How does a binder grip a surface where greasy side chains lie right beside charged ones? The site here, on a PucR family transcriptional regulator from Actinomycetes (possibly a single domain of it), mixes helices and loops, with valines and leucines among aspartates. The binder is a nanobody, and residues are numbered sequentially along each chain. All structures and binding outcomes here are computer predictions, not laboratory measurements.

Target sequence: MIDTSALHSAGTGPPVPAESSVEVDRIRRRFTELSVRAAEEAAGLVRRLLDELAEQLAQPSVPDLGAAVIPDQLAVLVFDIYAAGGGSDLTERLTALRRSLP

Starting nanobody: QVQLQESGGGLVQPGGSLRLSCIASGRTSSIQMMGWFRQVPGKERTFVSGIFFFNDNIYYVNSVKGRFTISRDRAKNTVYLQMNSLKPEDTAVYYCAAIARGLTFDYWGQGTQVTVSS

The predicted pose of the binder on its target:
């Protein structure tokens, strides 16, 4: 059994490609620009990807902690997908998601 | 592999203040997020506040914004919840919770009672 519990963003980063990292940062910035109501709509769109990534990781559904938390939840799952070696089309999915936000 | 212990609950009058503490022990380097949930009897636990350790971003549920402040002491592996301007509707058992892997809160304290009553 491989112990992955020690994966931490500080000091020894997993290989999130710059392209994916940029798209996550753009989504995070978009959330800071939206009104409360528009951010709730955006959160619904992002949650669709969160659920797909959690399923790919064989994890339970992502807890609903409110719309403001969504971009950081996405950042964690993107990190986990790449750490598991599974991000071959993830940048394209992130770009499509970003373009769909209000 | 992570143990959480809350303290600081109690009985206060409306408008009063309490400070909750949650000390983490065990494999604390694996913690990615800590936060506070609360539970009224007969209802599900609900999120109150949390802090992501990878970027120190802090979140609050709307009903506590401006009244509650979460903070952490990295050296002591402790997270605090300063609760000001307490209202009767804040009465609940408060739980500290942590995420060590993924986004699932797998680690929970035993809870500390907060009662706001005249």
């Amino acid at each position: 059994m491989i112990d992955t519990s020690a994966l931490h963003s500080a000091g020894t980063g997993p290989p999130v490609p710059a392209e994916s990292s940029v798209e996550v940062d753009r989504i995070r910035r978009r959330f800071t620009e939206l009104s409360v109501r528009a951010a709730e709509e955006a959160a619904g769109l992002v949650r669709r990807l969160l659920d797909e990534l959690a399923e790919q990781l064989a994890q339970p559904s992502v807890p609903d902690l409110g719309a403001a938390v969504i971009p950081d939840q996405l950042a964690v799952l993107v990190f986990d997908i790449y750490a598991a070696g599974g991000g071959s089309d993830l940048t394209e999915r992130l770009t499509a998601l970003r373009r769909s936000l209000p | 592999q992570v143990q959480l212990q809350e303290s600081g609950g109690g009985l206060v009058q409306p408008g009063g203040s309490l400070r909750l503490s949650c000390i983490a022990s065990g494999r604390t380097s694996s913690i990615q997020m800590m936060g506070w949930f609360r539970q009224v009897p007969g209802k599900e636990r609900t999120f109150v506040s949390g802090i992501f350790f990878f970027n120190d971003n802090i979140y609050y549920v709307n009903s506590v914004k401006g009244r509650f402040t979460i903070s952490r002491d990295r050296a002591k592996n402790t997270v605090y919840l300063q609760m000001n301007s307490l209202k009767p509707e804040d009465t609940a058992v408060y739980y500290c919770a942590a995420i060590a892997r993924g986004l699932t809160f797998d680690y929970w304290g035993q809870g500390t009672q907060v009662t706001v009553s005249s």

At the start, the binder's CDR2 loop surrounds target Asp72, while its framework residues Phe37 and Phe47 and CDR3 residue Phe105 cover target Leu65. Each round alters the parent sequence, meaning the best design so far.

Is it true that G102R with L103P, both in CDR3, leaves binding unaffected? No, predicted binding drops. In the parent, Gly102 only grazes target Gln59, Val76 and Asp80, while Leu103 rests on target Val62, Gln73, Val76 and Leu77. The variant has no reliable pose. Proline may distort the loop, but the two effects cannot be separated.

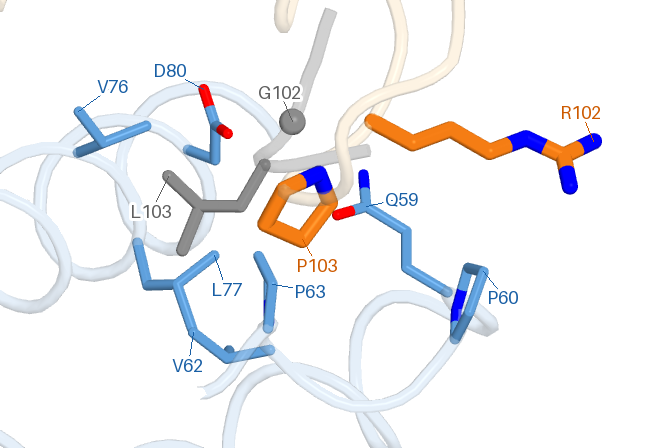
L103P and G102R near target Gln59, Val62, Val76, Leu77 and Asp80, with old side chains gray, new ones orange and target residues blue. The close-ups each come from a single predicted structure, whose polar contacts are dashed; the text goes by what most predictions agree on, which may be fewer bonds.

Does S29D in CDR1 leave the binder better or worse off? Neither; predicted binding looks about equal. The pose shifts, but neither serine nor aspartate makes lasting contact with the target, and the parent stays.

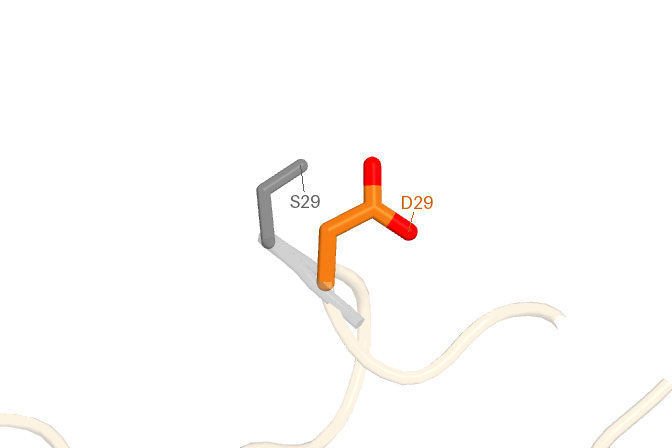
S29D, with no target residue close enough to draw.

Would Y59F in CDR2, together with G102F, alter binding? Yes, it is predicted to weaken. Binder Tyr59 lies against target Ala68, Val69 and Asp72 and hydrogen-bonds to the last. Phenylalanine lacks the hydroxyl for that bond, and the other change puts a ring where there was no side chain. With no dependable pose, either could be responsible.

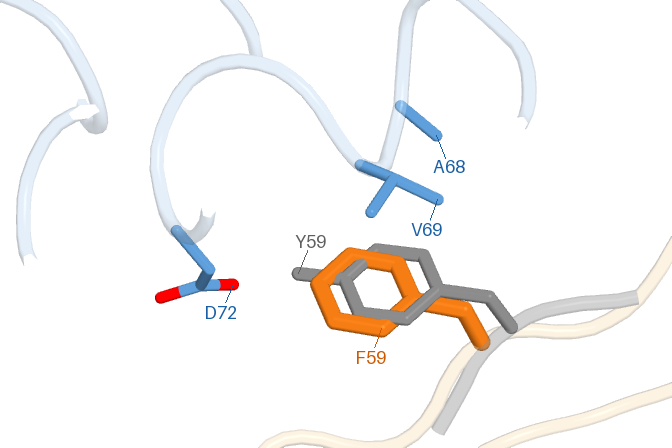
Y59F beside target Ala68, Val69 and Asp72.

Could F52K with N57D, both in CDR2, give a tighter hold? No, the modelled hold is far looser, and the variant cannot be placed with confidence. Binder Phe52 covers target Val69, Asp72 and Val76, and Asn57 hydrogen-bonds to Asp72. Plausibly, lysine suits the valines poorly and the new aspartate repels Asp72.

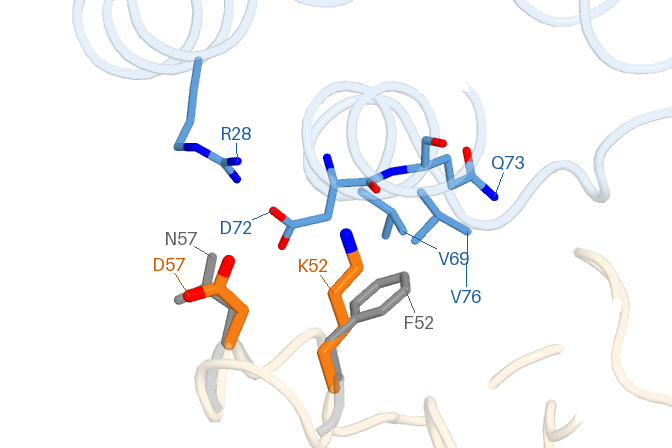
F52K and N57D laid onto the parent's pose, near target Arg28, Val69, Asp72 and Val76.

Does S29T leave affinity intact? Yes, predicted affinity is essentially the same. Threonine, like serine, finds no steady partner on the target, so its extra methyl group seems to matter little. The parent is kept.

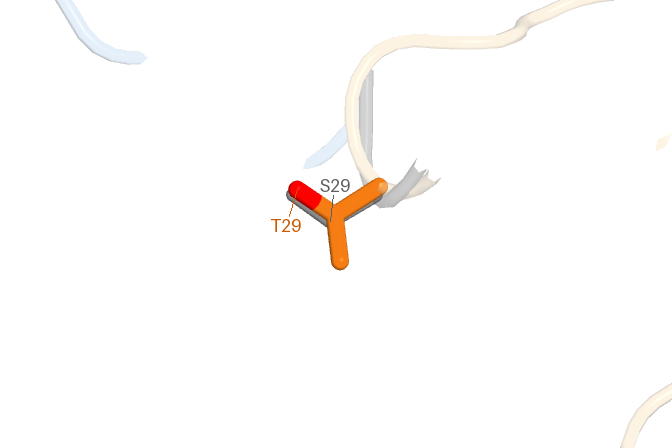
S29T, with no target residue near enough to show.

Do F52W and F54L in CDR2 make this a weaker binder? Yes, a much weaker one by prediction. Both original phenylalanines press on target Asp72 and Val76. One grows and the other loses its ring, which may spoil a close fit, though no trustworthy pose emerges to show it.

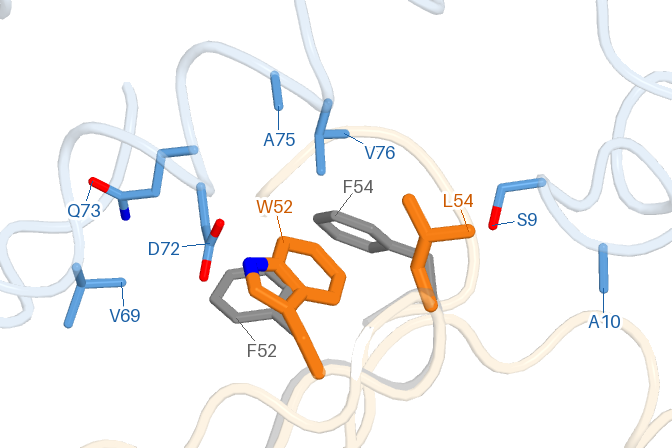
F52W and F54L laid onto the parent's pose, near target Val69, Asp72, Ala75 and Val76.

Is it true that Y59M makes no difference? No, computed binding falls, and the pose becomes uncertain. Methionine is hydrophobic, but it offers neither tyrosine's flat ring against target Ala68 and Val69 nor its hydrogen bond to Asp72. This lone change shows that position 59 matters in the model.

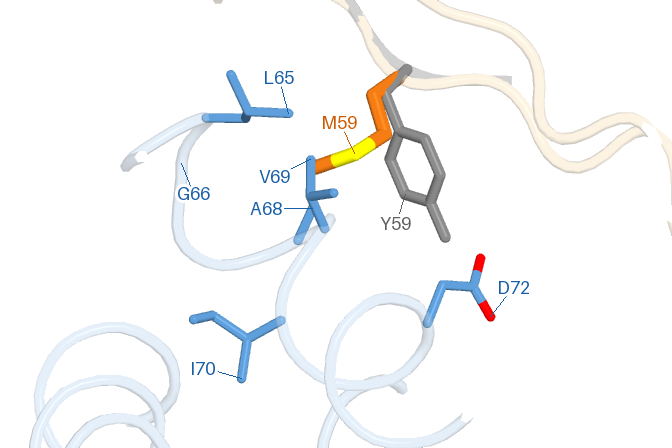
Y59M laid onto the parent's pose, near target Leu65, Ala68, Val69 and Asp72.

Does R27K in CDR1, with N57M, leave binding better or worse? Far worse, the prediction says, with no convincing pose. Binder Arg27 has no steady target contact, whereas Asn57 hydrogen-bonds to target Asp72 through an amide that methionine lacks. That makes N57M the likelier cause, although it is not tested alone.

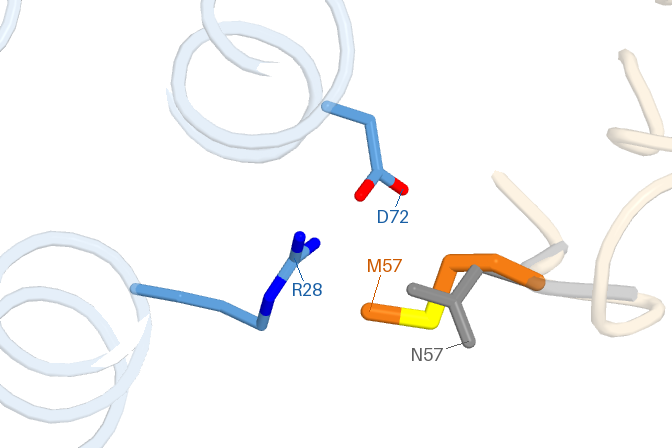
N57M laid onto the parent's pose, near target Arg28 and Asp72.

Would G102L make the binder bind any differently? Yes, more weakly in the model. Glycine only brushes target Gln59, Val76 and Asp80, and the leucine variant has no reliable pose. A greasy, branched side chain may sit badly beside the polar members of that group.

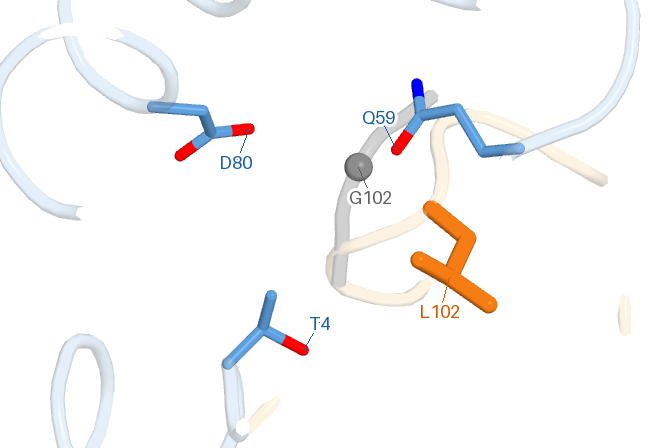
G102L near target Thr4, Gln59 and Asp80.

Could L103A tighten the hold? Yes, the predicted hold is tighter, and this becomes the parent sequence. Alanine keeps leucine's contacts with target Val62 and Leu77 but gives up Gln73 and Val76, while binder Thr104 now meets target Pro60. The smaller side chain perhaps lets CDR3 settle more comfortably against the target's loop.

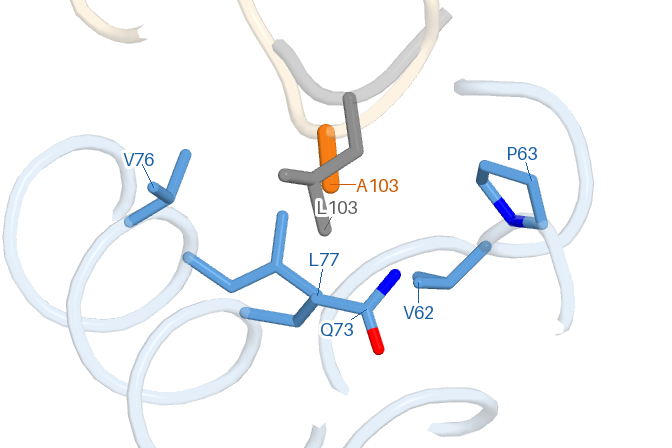
L103A among target Val62, Pro63, Gln73, Val76 and Leu77.

Does Q32R in CDR1, with T104V in CDR3, leave affinity as it was? No, predicted affinity rises greatly, and both changes are carried forward. Gln32 only skims target Val76, Phe79 and Asp80, whereas Arg32 lies against Leu7 and Val76 and forms a salt bridge with Asp80. Val104 has only glancing contact around target Pro60, which threonine rested on.

Elsewhere, binder Phe54 gains target Leu7, Phe52 leaves Val76, Tyr59 stops packing on Asp72 while keeping its hydrogen bond, and Gly102 loses a backbone hydrogen bond to Asp80. The new charge pair is an appealing explanation, but neither change is isolated.

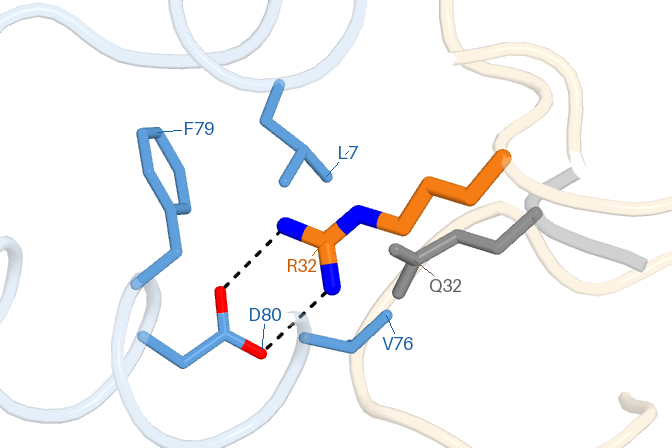
Q32R beside target Leu7, Val76, Phe79 and Asp80.

Does Y59E make this a weaker binder? Yes, far weaker as computed, with no dependable pose. Tyrosine covers target Ala68 and Val69 and hydrogen-bonds to Asp72. Glutamate removes the ring and brings a negative charge, which Asp72 probably repels.

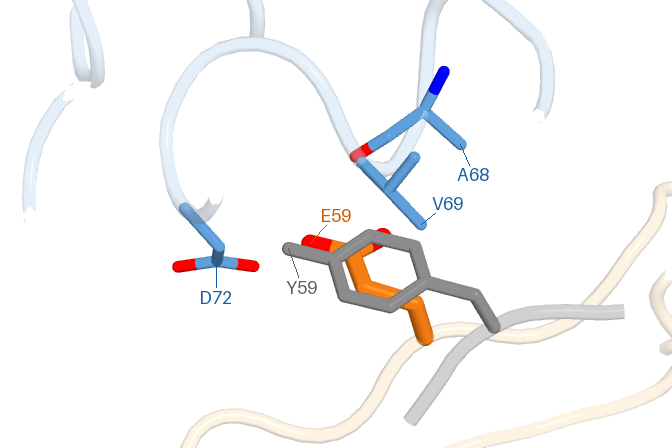
Y59E near target Ala68, Val69 and Asp72.

Is it true that G102K with A103Q leaves binding unaffected? No, predicted binding drops sharply. Lys102 rests on target Gln59, which glycine only grazed. Ala103 touches just target Leu77 in this parent, while Gln103 adds Val62, Val76 and a backbone hydrogen bond to Gln59. Binder Val104 also settles on target Pro60. These added contacts do not explain the loss, though burying a polar amide among hydrophobic residues could be costly.

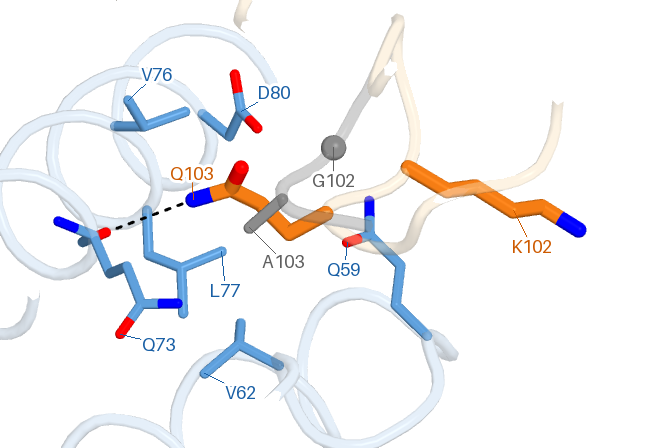
G102K and A103Q near target Gln59, Val62, Val76, Leu77 and Asp80.

Does Y59F with V104L leave binding better or worse? Much worse, by prediction. Phe59 still covers target Ala68 and Val69 but loses the hydrogen bond to Asp72. Leu104 leans on target Pro60 and Pro63, which valine scarcely reached. The missing hydroxyl is a reasonable suspect, given the other results at position 59, but leucine may contribute.

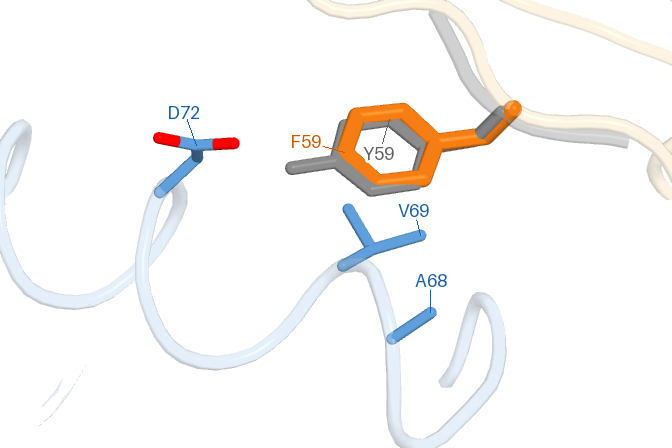
Y59F next to target Ala68, Val69 and Asp72.

Would Y59N, with F105W in CDR3, alter binding? Yes, it is expected to be far weaker, and the pose is unresolved. Asparagine can donate a hydrogen bond but is probably too short to replace tyrosine against target Ala68, Val69 and Asp72. Tryptophan may also crowd target Pro63 and Leu65, where Phe105 sits.

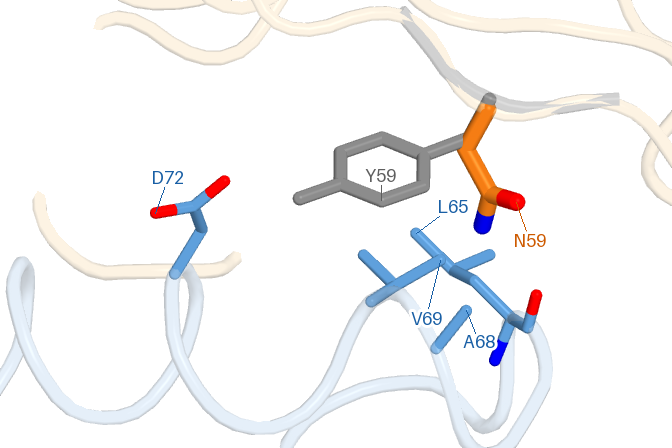
Y59N laid onto the parent's pose, near target Leu65, Ala68, Val69 and Asp72.

Could S29D with G102R give a tighter hold? Yes, the modelled hold is tighter, and both changes are kept. Position 29 still has no steady contact. Arg102 lies along target Gln59 and Pro60, where glycine offered very little, and binder Arg32 loses its contact with target Val76. Arginine is the likelier contributor, since S29D alone was neutral in an earlier parent. Its poor showing alongside L103P suggests that the surrounding residues matter.

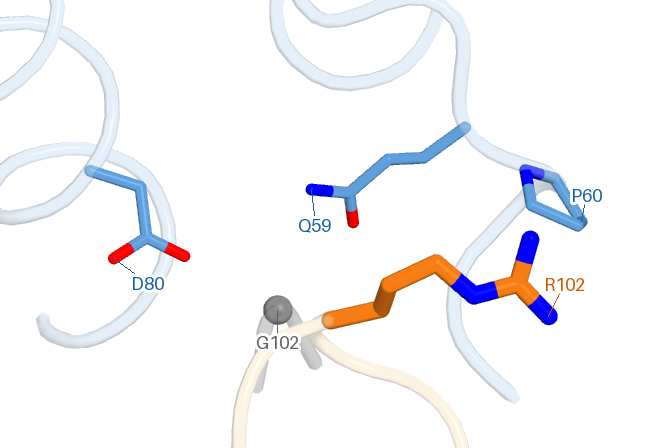
G102R near target Gln59, Pro60 and Asp80.

This last design is the best overall. It carries S29D, Q32R, G102R, L103A and T104V, has a confidently modelled interface, and is predicted to bind far better than the starting nanobody.

Final nanobody: QVQLQESGGGLVQPGGSLRLSCIASGRTDSIRMMGWFRQVPGKERTFVSGIFFFNDNIYYVNSVKGRFTISRDRAKNTVYLQMNSLKPEDTAVYYCAAIARRAVFDYWGQGTQVTVSS

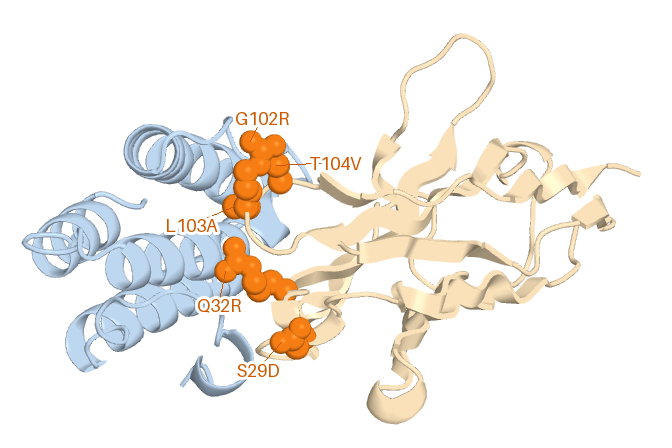
The whole final complex, with the target pale blue, the binder pale orange and side chains that differ from the start as orange spheres.

What, then, does this target want? The predictions favor neutral hydrogen-bond donors around target Asp72, supplied by binder Asn55, Asn57 and Tyr59. They favor aromatic cover too, with Phe52 and Phe54 on the patch around target Val76, and Phe37, Phe47 and Phe105 joining Met33 on target Leu65. The best design also pairs Arg32 with target Asp80, lays Arg102 along target Gln59 and Pro60, and keeps a small alanine at 103, against target Leu77 and hydrogen-bonded through its backbone to Gln59. Binder position 29 appears tolerant.

The predictions argue against replacing Tyr59, placing acids near target Asp72, or putting large hydrophobic residues at binder position 102. Disturbing Phe52, Phe54 or Asn57 and enlarging Ala103 also look unfavorable, though some of that evidence comes only from paired changes.